Target sequence, a bacterial DUF2797 domain-containing protein: MHTGALRKMHAALDPGTGRVRYTLQLGEAVIDLNGRLGTGLTVRATGERTCVLCGRAVTRFFGQGFCYPCSRDAPEASECIVRPELCRAHLGEGRDPAWERAHHDQEHLVYLSFTGGVKVGVTRSTQVPVRWIDQGAVQALPIARTPHRQCAGLIEVALKAVFADRTDWRAMLRHVQPPPDALPAQRPRALQAIPSALQAHALHAEAVVHLQYPVDHLPPKVRSVNLEKEPEVGGTLAAIKGQYLVWADGRVLNVRNHSGFHIELDDARPAGAPRS

Starting design, a 93-residue minibinder: MKKVTKEEFEKLPFLVKNLIANFLRIYSDDDEVTYGNVTFEETDSIEIDPEKGELRVYFGDKVAVIRGKGTDLPEFVEFEPDGVNYKYADEVE

Folding the sequences together gives this model.
């Protein structure tokens, strides 16, 4: 049994195979999650919650794992994190201009991804391929390379007129496998939507990246668990995709969305859990 | 007590929208509510009580009562939340 504050699963892509490997850090333990496929795994919230930035105990989070002061003041919790078009870090602005410049005034990619449907997104180049893995993409295709975050955000805003900008998590977990050229077929449409002033950033010939997730089987129906309401989820682990743990009985847990929850991780099934 | 319109919701500070998202993530059956992307349509209704300094977000039989300062309608850009409580909707005055 392992205990600790939950953070997103760590993921790496094997470039030779396109296979994703997942680990989870709990305290000092690093747990191989791929090795738990087809075996019992139980996640149990202890009731403790701590801020992912400052470590203070909280009864309620503000945003994704923050206490109120951090959510108000920390650059990690600023609006430009989720709305890159608002970023002005390259102009020396933001909640913490030095931090924001170091993180946001660097090369970004605008990309298409297939997560159950085609969507557009933005990431720092240094977050490739982890950003794509975290959203459960099975294909990804860069379509623009920009000098800083705001430029990528402006291209993304323009592409939102043509492409979705959010992952439908149920569709993502259905694990649809599109044709290998599904995203390259969309490239001309994406490039045409880039504003004329930003066309110099376009990427015309990038190869699609393929990603394969550890899947034993996928349950026909899924139900998301919220550890606030349902503090224990366990049974046979059937798949890991995006930031989701998927149990054979159809319960799924978004690990990243539970950042800051203290949990016990156990390879024993809870009493009364169905066998599959 | 005044109802908040979609246009007024869109003007709410980012921190306030995140408090709304956290509330909806707890009580929604659908896990599509995520940090930074909550929409007005995901709520049943939103009301403001200027005398109490409260923003009330209704969903099902629950309400999030967000207290704060800054001020009232219509410009919400100045609302500074300092607390939130979740209650049954029939428990609010």
């Amino acid at each position: 049994m392992h205990t600790g504050a939950l953070r997103k699963m760590h993921a790496a892509l094997d470039p030779g195979t396109g296979r994703v490997r997942y680990t989870l850090q709990l305290g000092e333990a690093v747990i191989d999650l791929n090795g738990r496929l087809g075996t019992g795994l139980t996640v149990r919230a202890t009731g403790e919650r701590t801020c992912v930035l400052c470590g203070r105990a909280v009864t309620r989070f503000f945003g994704q794992g923050f206490c109120y002061p951090c959510s108000r003041d920390a650059p990690e919790a600023s609006e430009c994190i989720v709305r890159p078009e608002l970023c002005r870090a390259h102009l020396g602005e933001g909640r913490d201009p030095a931090w924001e410049r170091a993180h946001h005034d660097q090369e970004h990619l605008v990309y298409l991804s297939f997560t159950g449907g085609v969507k557009v997104g933005v990431t720092r180049s240094t977050q490739v391929p982890v950003r794509w893995i975290d959203q459960g993409a099975v294909q990804a295709l860069p379509i623009a390379r920009t000098p800083h975050r705001q430029c990528a955000g402006l291209i993304e805003v323009a592409l939102k007129a043509v492409f979705a900008d959010r992952t439908d998590w149920r569709a993502m977990l259905r694990h649809v496998q599109p044709p290998p050229d599904a995203l390259p077929a969309q490239r001309p449409r994406a490039l045409q939507a880039i504003p004329s002033a930003l066309q110099a950033h376009a990427l015309h010939a990038e190869a699609v990246v393929h990603l394969q997730y550890p899947v034993d089987h996928l349950p026909p129906k899924v139900r998301s668990v919220n550890l606030e309401k349902e503090p224990e989820v366990g049974g046979t682990l059937a798949a890991i995709k995006g930031q989701y743990l998927v149990w054979a009985d159809g319960r799924v847990l978004n690990v990243r969305n539970h950042s800051g929850f203290h949990i016990e991780l156990d390879d024993a099934r809870p009493a009364g859990a169905p066998r599959s | 007590m005044k109802k908040v319109t979609k246009e007024e919701f869109e003007k709410l500070p980012f921190l306030v929208k995140n408090l709304i998202a956290n509330f909806l993530r707890i009580y929604s059956d659908d896990d599509e509510v995520t940090y930074g992307n909550v929409t007005f349509e995901e709520t049943d209704s939103i009301e403001i009580d200027p005398e109490k300094g409260e923003l009330r977000v209704y969903f099902g039989d629950k309400v999030a009562v967000i207290r704060g300062k800054g001020t009232d309608l219509p410009e919400f850009v100045e609302f500074e939340p300092d607390g939130v409580n979740y209650k049954y909707a029939d428990e609010v005055e």

The binder's second helix lay across two parts of the target, one around Phe62, Tyr68 and Val82, the other around Asn226 to Lys229. The loop following that helix reached target Arg166, Trp169 and Tyr244, while binder Tyr86, on a strand, rested against target Arg60. All structures and binding outcomes here were computed, not measured.

The first mutant, Asp31Pro, had much higher predicted affinity than the starting design. In the binder's loop, Asp31 had lain against target Trp169 and hydrogen-bonded to Ser224 and Tyr244. Proline packed against all three, and its backbone formed a hydrogen bond to target Asn257. Next door, binder Glu32 gained a hydrogen bond to target Tyr244 and no longer sat near the like charge of target Asp168. The rigid ring probably suited this aromatic surface and helped position the loop. This mutant became the working design.

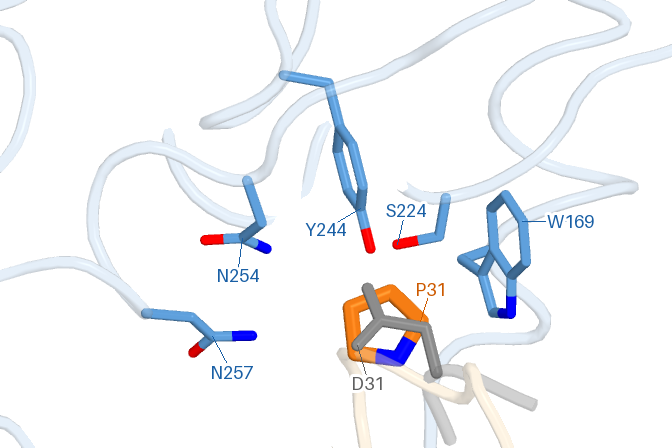
Asp31Pro, with the old side chain in gray, the new one in orange, and target Trp169, Ser224, Tyr244, Asn254 and Asn257 in blue. In every panel, a dashed line is a polar contact in that particular model; the description keeps to bonds found in a majority of the models.

Asn22Leu, in the second helix, lowered predicted affinity sharply. Asn22 had only grazed target Phe61, Phe62 and Gly63, and leucine grazed Phe61 alone. Contacts with target Tyr68, Arg166 and Glu228 were lost elsewhere. Leucine's side chain cannot hydrogen-bond to the target backbone as asparagine had in the starting design, though such light contacts explained little of the drop. Asn22 stayed.

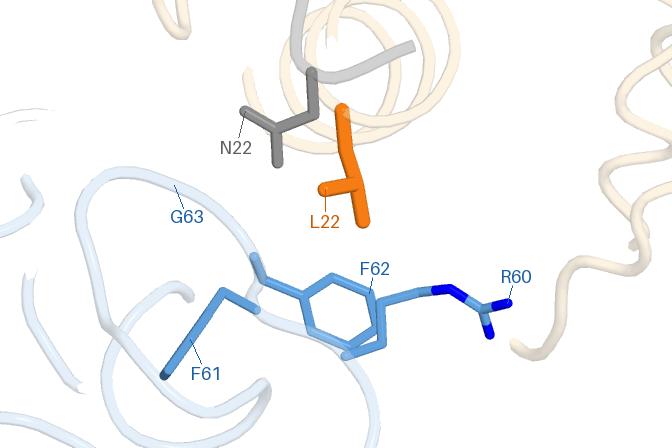
Asn22Leu beside target Arg60, Phe61, Phe62 and Gly63.

With Leu15Ile + Asp30Ile + Pro31Ile, predicted affinity was far lower than for the working design. On the helix, Ile15 still met target Arg72 but no longer Ser71. In the loop, Asp30's salt bridge to target Arg166 and all of Pro31's contacts disappeared, and neither isoleucine found a stable partner. Disengagement of the loop was a likely cause, but no single replacement could be blamed, and none was kept.

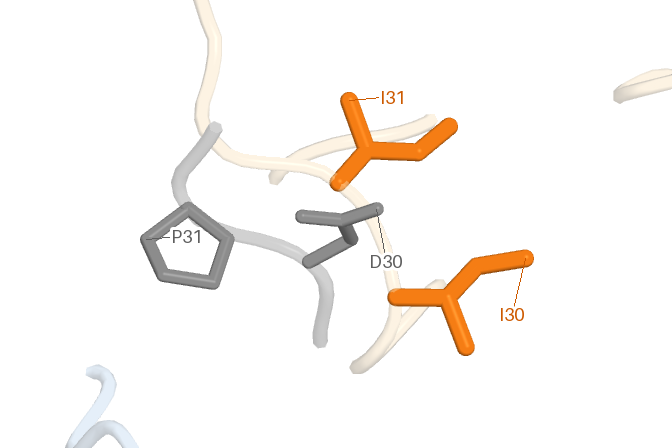
Asp30Ile and Pro31Ile, with the old binder superimposed on the new pose.

Tyr27Leu + Phe79Leu + Tyr86Phe also gave much lower predicted affinity. Helix position 27 brushed target Lys229 with either side chain. Loop residue Phe79 had packed against target Phe62 and Tyr68, which leucine failed to do. Phe86 still lay against target Arg60 but, lacking the hydroxyl, lost tyrosine's hydrogen bond to it. Either loss could have mattered, and the working design was unchanged.

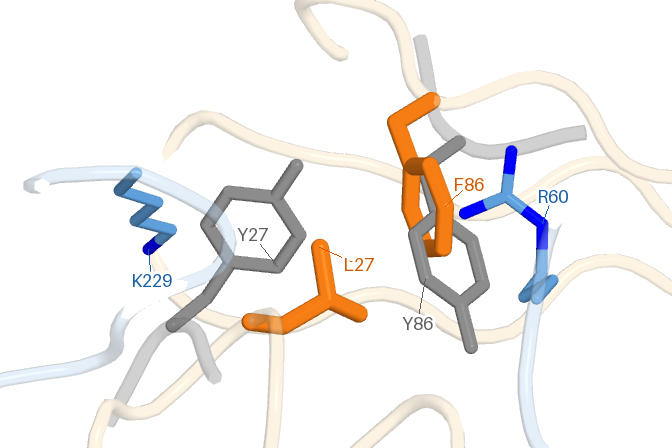
Tyr86Phe and Tyr27Leu with target Arg60 and Lys229.

Leu15Pro raised predicted affinity. Leucine had touched target Ser71 and Arg72, and proline added Tyr68. Further along the helix, binder Asn18 gained packing against target Gly63, and binder Asn22 a hydrogen bond to that glycine's backbone. Proline is often tolerated near the start of a helix, and its compact ring may have let this one settle closer to the target. The replacement was carried forward alongside Pro31.

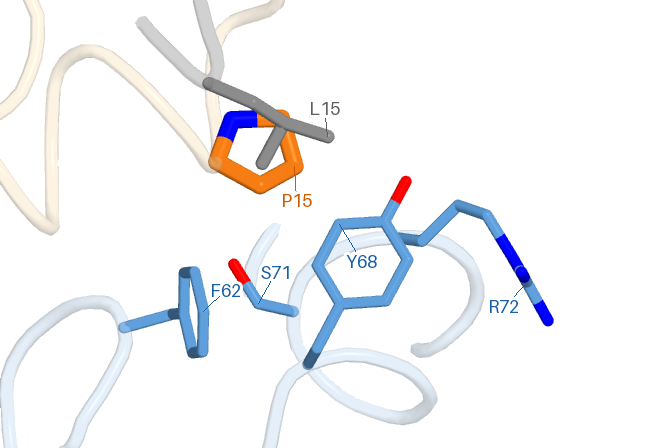
Leu15Pro among target Phe62, Tyr68, Ser71 and Arg72.

Predicted affinity rose again with Asn18Met + Leu19Ala + Ile26Val, all in the second helix. Met18 kept asparagine's contacts with target Phe62 and Gly63 and extended to Ser71 and Ala77. The smaller Ala19 still touched target Phe62, and Val26 preserved isoleucine's contacts with target Asn226, Glu228 and Lys229. Methionine's long, flexible side chain offered a plausible explanation, although it was never tested alone. All three replacements joined the working design.

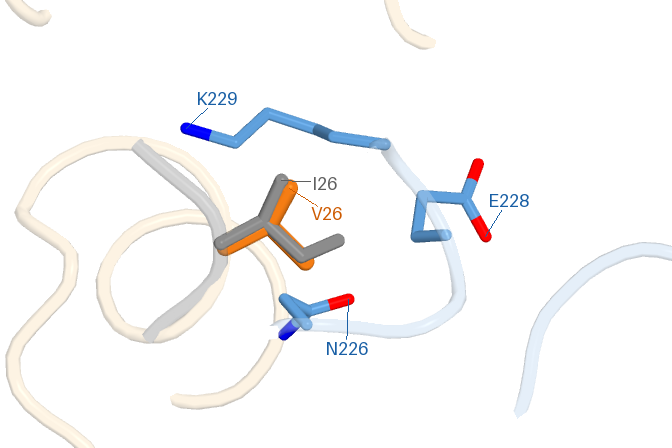
Ile26Val next to target Asn226, Glu228 and Lys229.

Pro81Ala brought a large fall in predicted affinity. This loop proline had made only glancing contact with target Phe62 and Tyr68, and alanine made none that persisted. The binder shifted on the target: its Pro15 left target Tyr68 and Ser71, and its Met18 left target Phe62. Proline may have mattered more for the loop's shape than for direct contact, and it was retained.

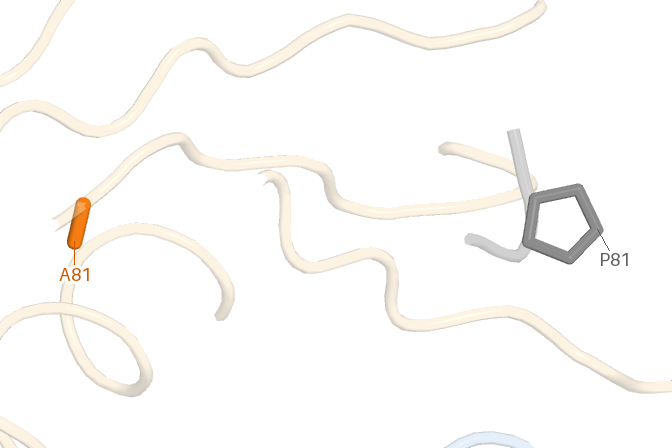
Pro81Ala, with the old binder overlaid on the new pose.

For Tyr86Asp, predicted affinity was far lower. The strand tyrosine had packed against target Arg60, whereas aspartate, despite its complementary charge, formed no lasting contact. The pose moved, separating binder Met18 from target Ala77 and binder Val26 from target Asn226 and Glu228. A broad ring apparently served this arginine better than a short acid, so Tyr86 remained.

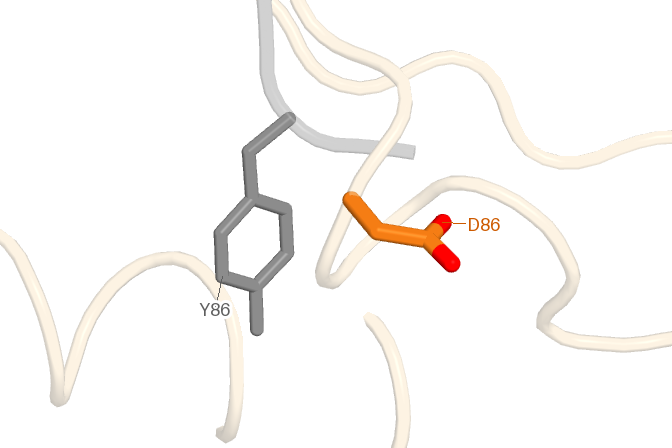
Tyr86Asp, with the old binder aligned to the new pose.

Asn22Asp + Thr43Pro + Ile48Val came out much lower in predicted affinity. Asn22 had hydrogen-bonded to the backbone of target Phe61 and Gly63. Aspartate, whose charged side chain cannot donate a hydrogen bond, kept only the bond to Gly63. Binder positions 43, in a loop, and 48, in a strand, had no stable contact with the target before or after, but could have affected the fold. The set was discarded.

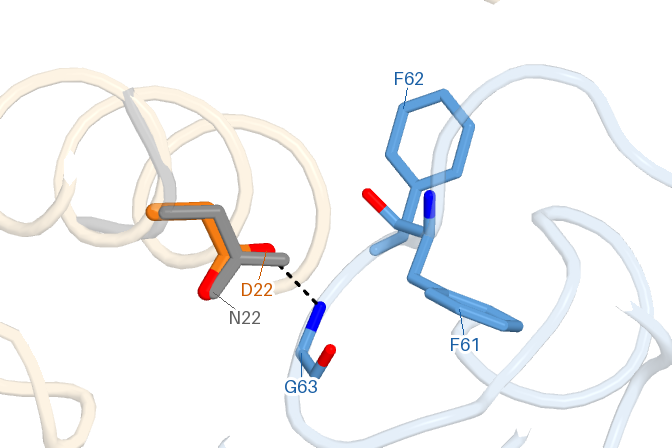
Asn22Asp against target Phe61, Phe62 and Gly63.

Glu80Gln left predicted affinity essentially unchanged. Both side chains at this loop position merely skimmed target Tyr68, suggesting that the charge mattered little. The working design kept Glu80.

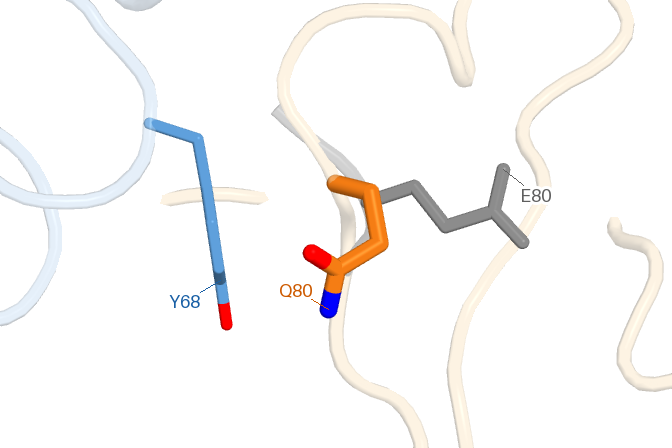
Glu80Gln near target Tyr68.

Val26Arg lowered predicted affinity. On the helix, valine had fitted against target Asn226, Glu228 and Lys229. Arginine kept the packing and backbone hydrogen bond with Lys229 and formed a salt bridge with Glu228, but lost Asn226 and came near the positive charge of target Arg60. Repulsion and poorer packing may have outweighed the salt bridge. Val26 stayed.

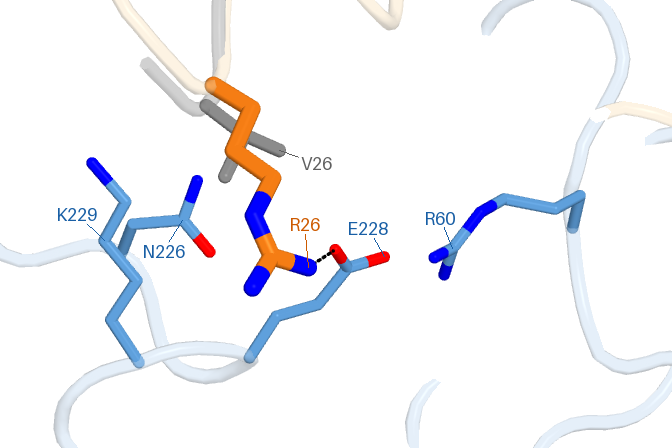
Val26Arg with target Arg60, Asn226, Glu228 and Lys229.

The mutant Asn22Asp + Asn37Asp + Pro81Ala had lower predicted affinity and was not adopted. Asp22 again lacked the hydrogen bond to target Phe61. Loop residue Asn37 had rested on target Arg166, while aspartate instead sat near the like charge of target Asp165. This time Ala81 packed against target Phe62 and Tyr68, and the decline was smaller than with Pro81Ala alone, so that replacement's effect seemed to depend on its context.

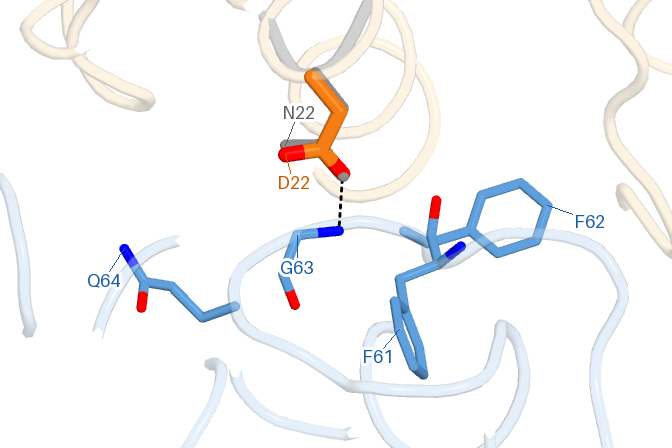
Asn22Asp alongside target Phe61, Phe62, Gly63 and Gln64.

Predicted affinity fell with Val33Ala. The loop valine had lightly touched target Arg166, and alanine had no steady partner. Binder Asn37 also lost contact with that arginine, as did binder Met18 with target Ala77. Valine may have supported the loop, though its own contact hardly explained the result, and it was kept.

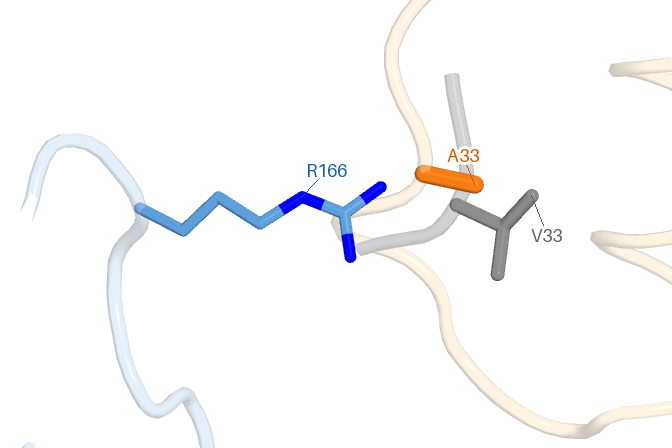
Val33Ala near target Arg166.

Pro31Asp, restoring the original loop residue, gave lower predicted affinity. Aspartate recovered its hydrogen bonds to target Ser224 and Tyr244 but lost the backbone bond to Asn257. Binder Glu32 gave up its bond to target Tyr244 and again approached target Asp168. This mirrored the first mutant, supporting the idea that proline organized the loop, and Pro31 was retained.

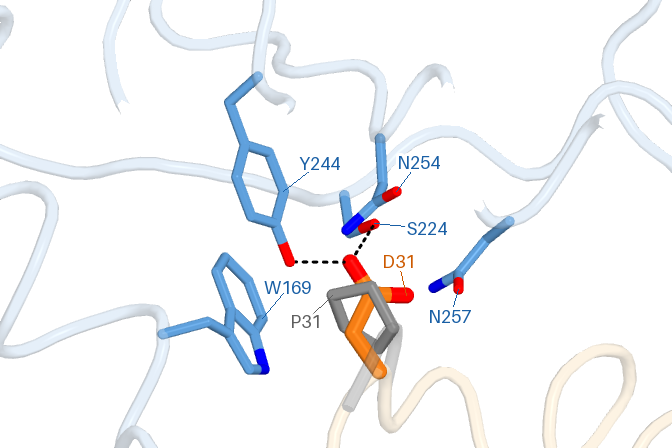
Pro31Asp with target Trp169, Ser224, Tyr244, Asn254 and Asn257.

The best design overall carried Leu15Pro + Asn18Met + Leu19Ala + Ile26Val + Asp31Pro. Its predicted affinity was much higher than the starting design's, and its interface was modelled with confidence.

Final sequence: MKKVTKEEFEKLPFPVKMAIANFLRVYSDDPEVTYGNVTFEETDSIEIDPEKGELRVYFGDKVAVIRGKGTDLPEFVEFEPDGVNYKYADEVE

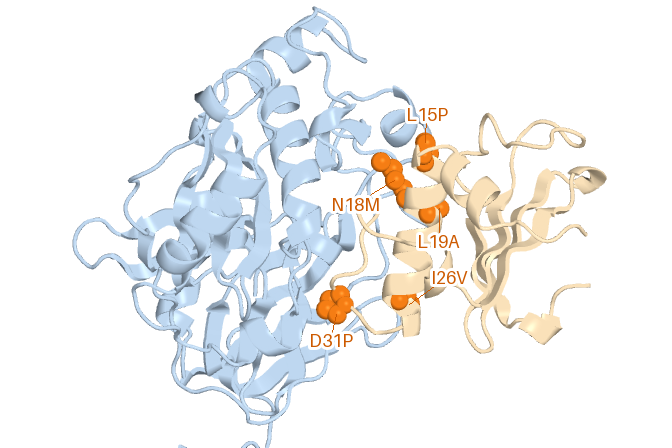
The whole final complex, with the target in pale blue, the binder in pale orange and the side chains that differ from the start as orange spheres.

Against this target, the predictions favored proline at binder position 31, facing target Trp169 and Tyr244, and at position 15, facing target Tyr68 and Ser71. Along the helix they favored an amide at 22 to hydrogen-bond with the target backbone, a compact nonpolar residue at 26, and, as part of a set with Val26, Met18 and Ala19 over target Phe62. The best model also placed binder Phe14 on target Val82, binder Tyr86 on target Arg60, and the binder's acids Asp29, Asp30 and Glu42 in salt bridges with target Lys229 or Arg166. The predictions disfavored leucine at 22, combinations containing Asp22 or isoleucines at 30 and 31, and trimming Val33 or Pro81 to alanine despite their slight contacts. They also went against trading packing for charge with Arg26 or Asp86, even with an opposite charge nearby on the target.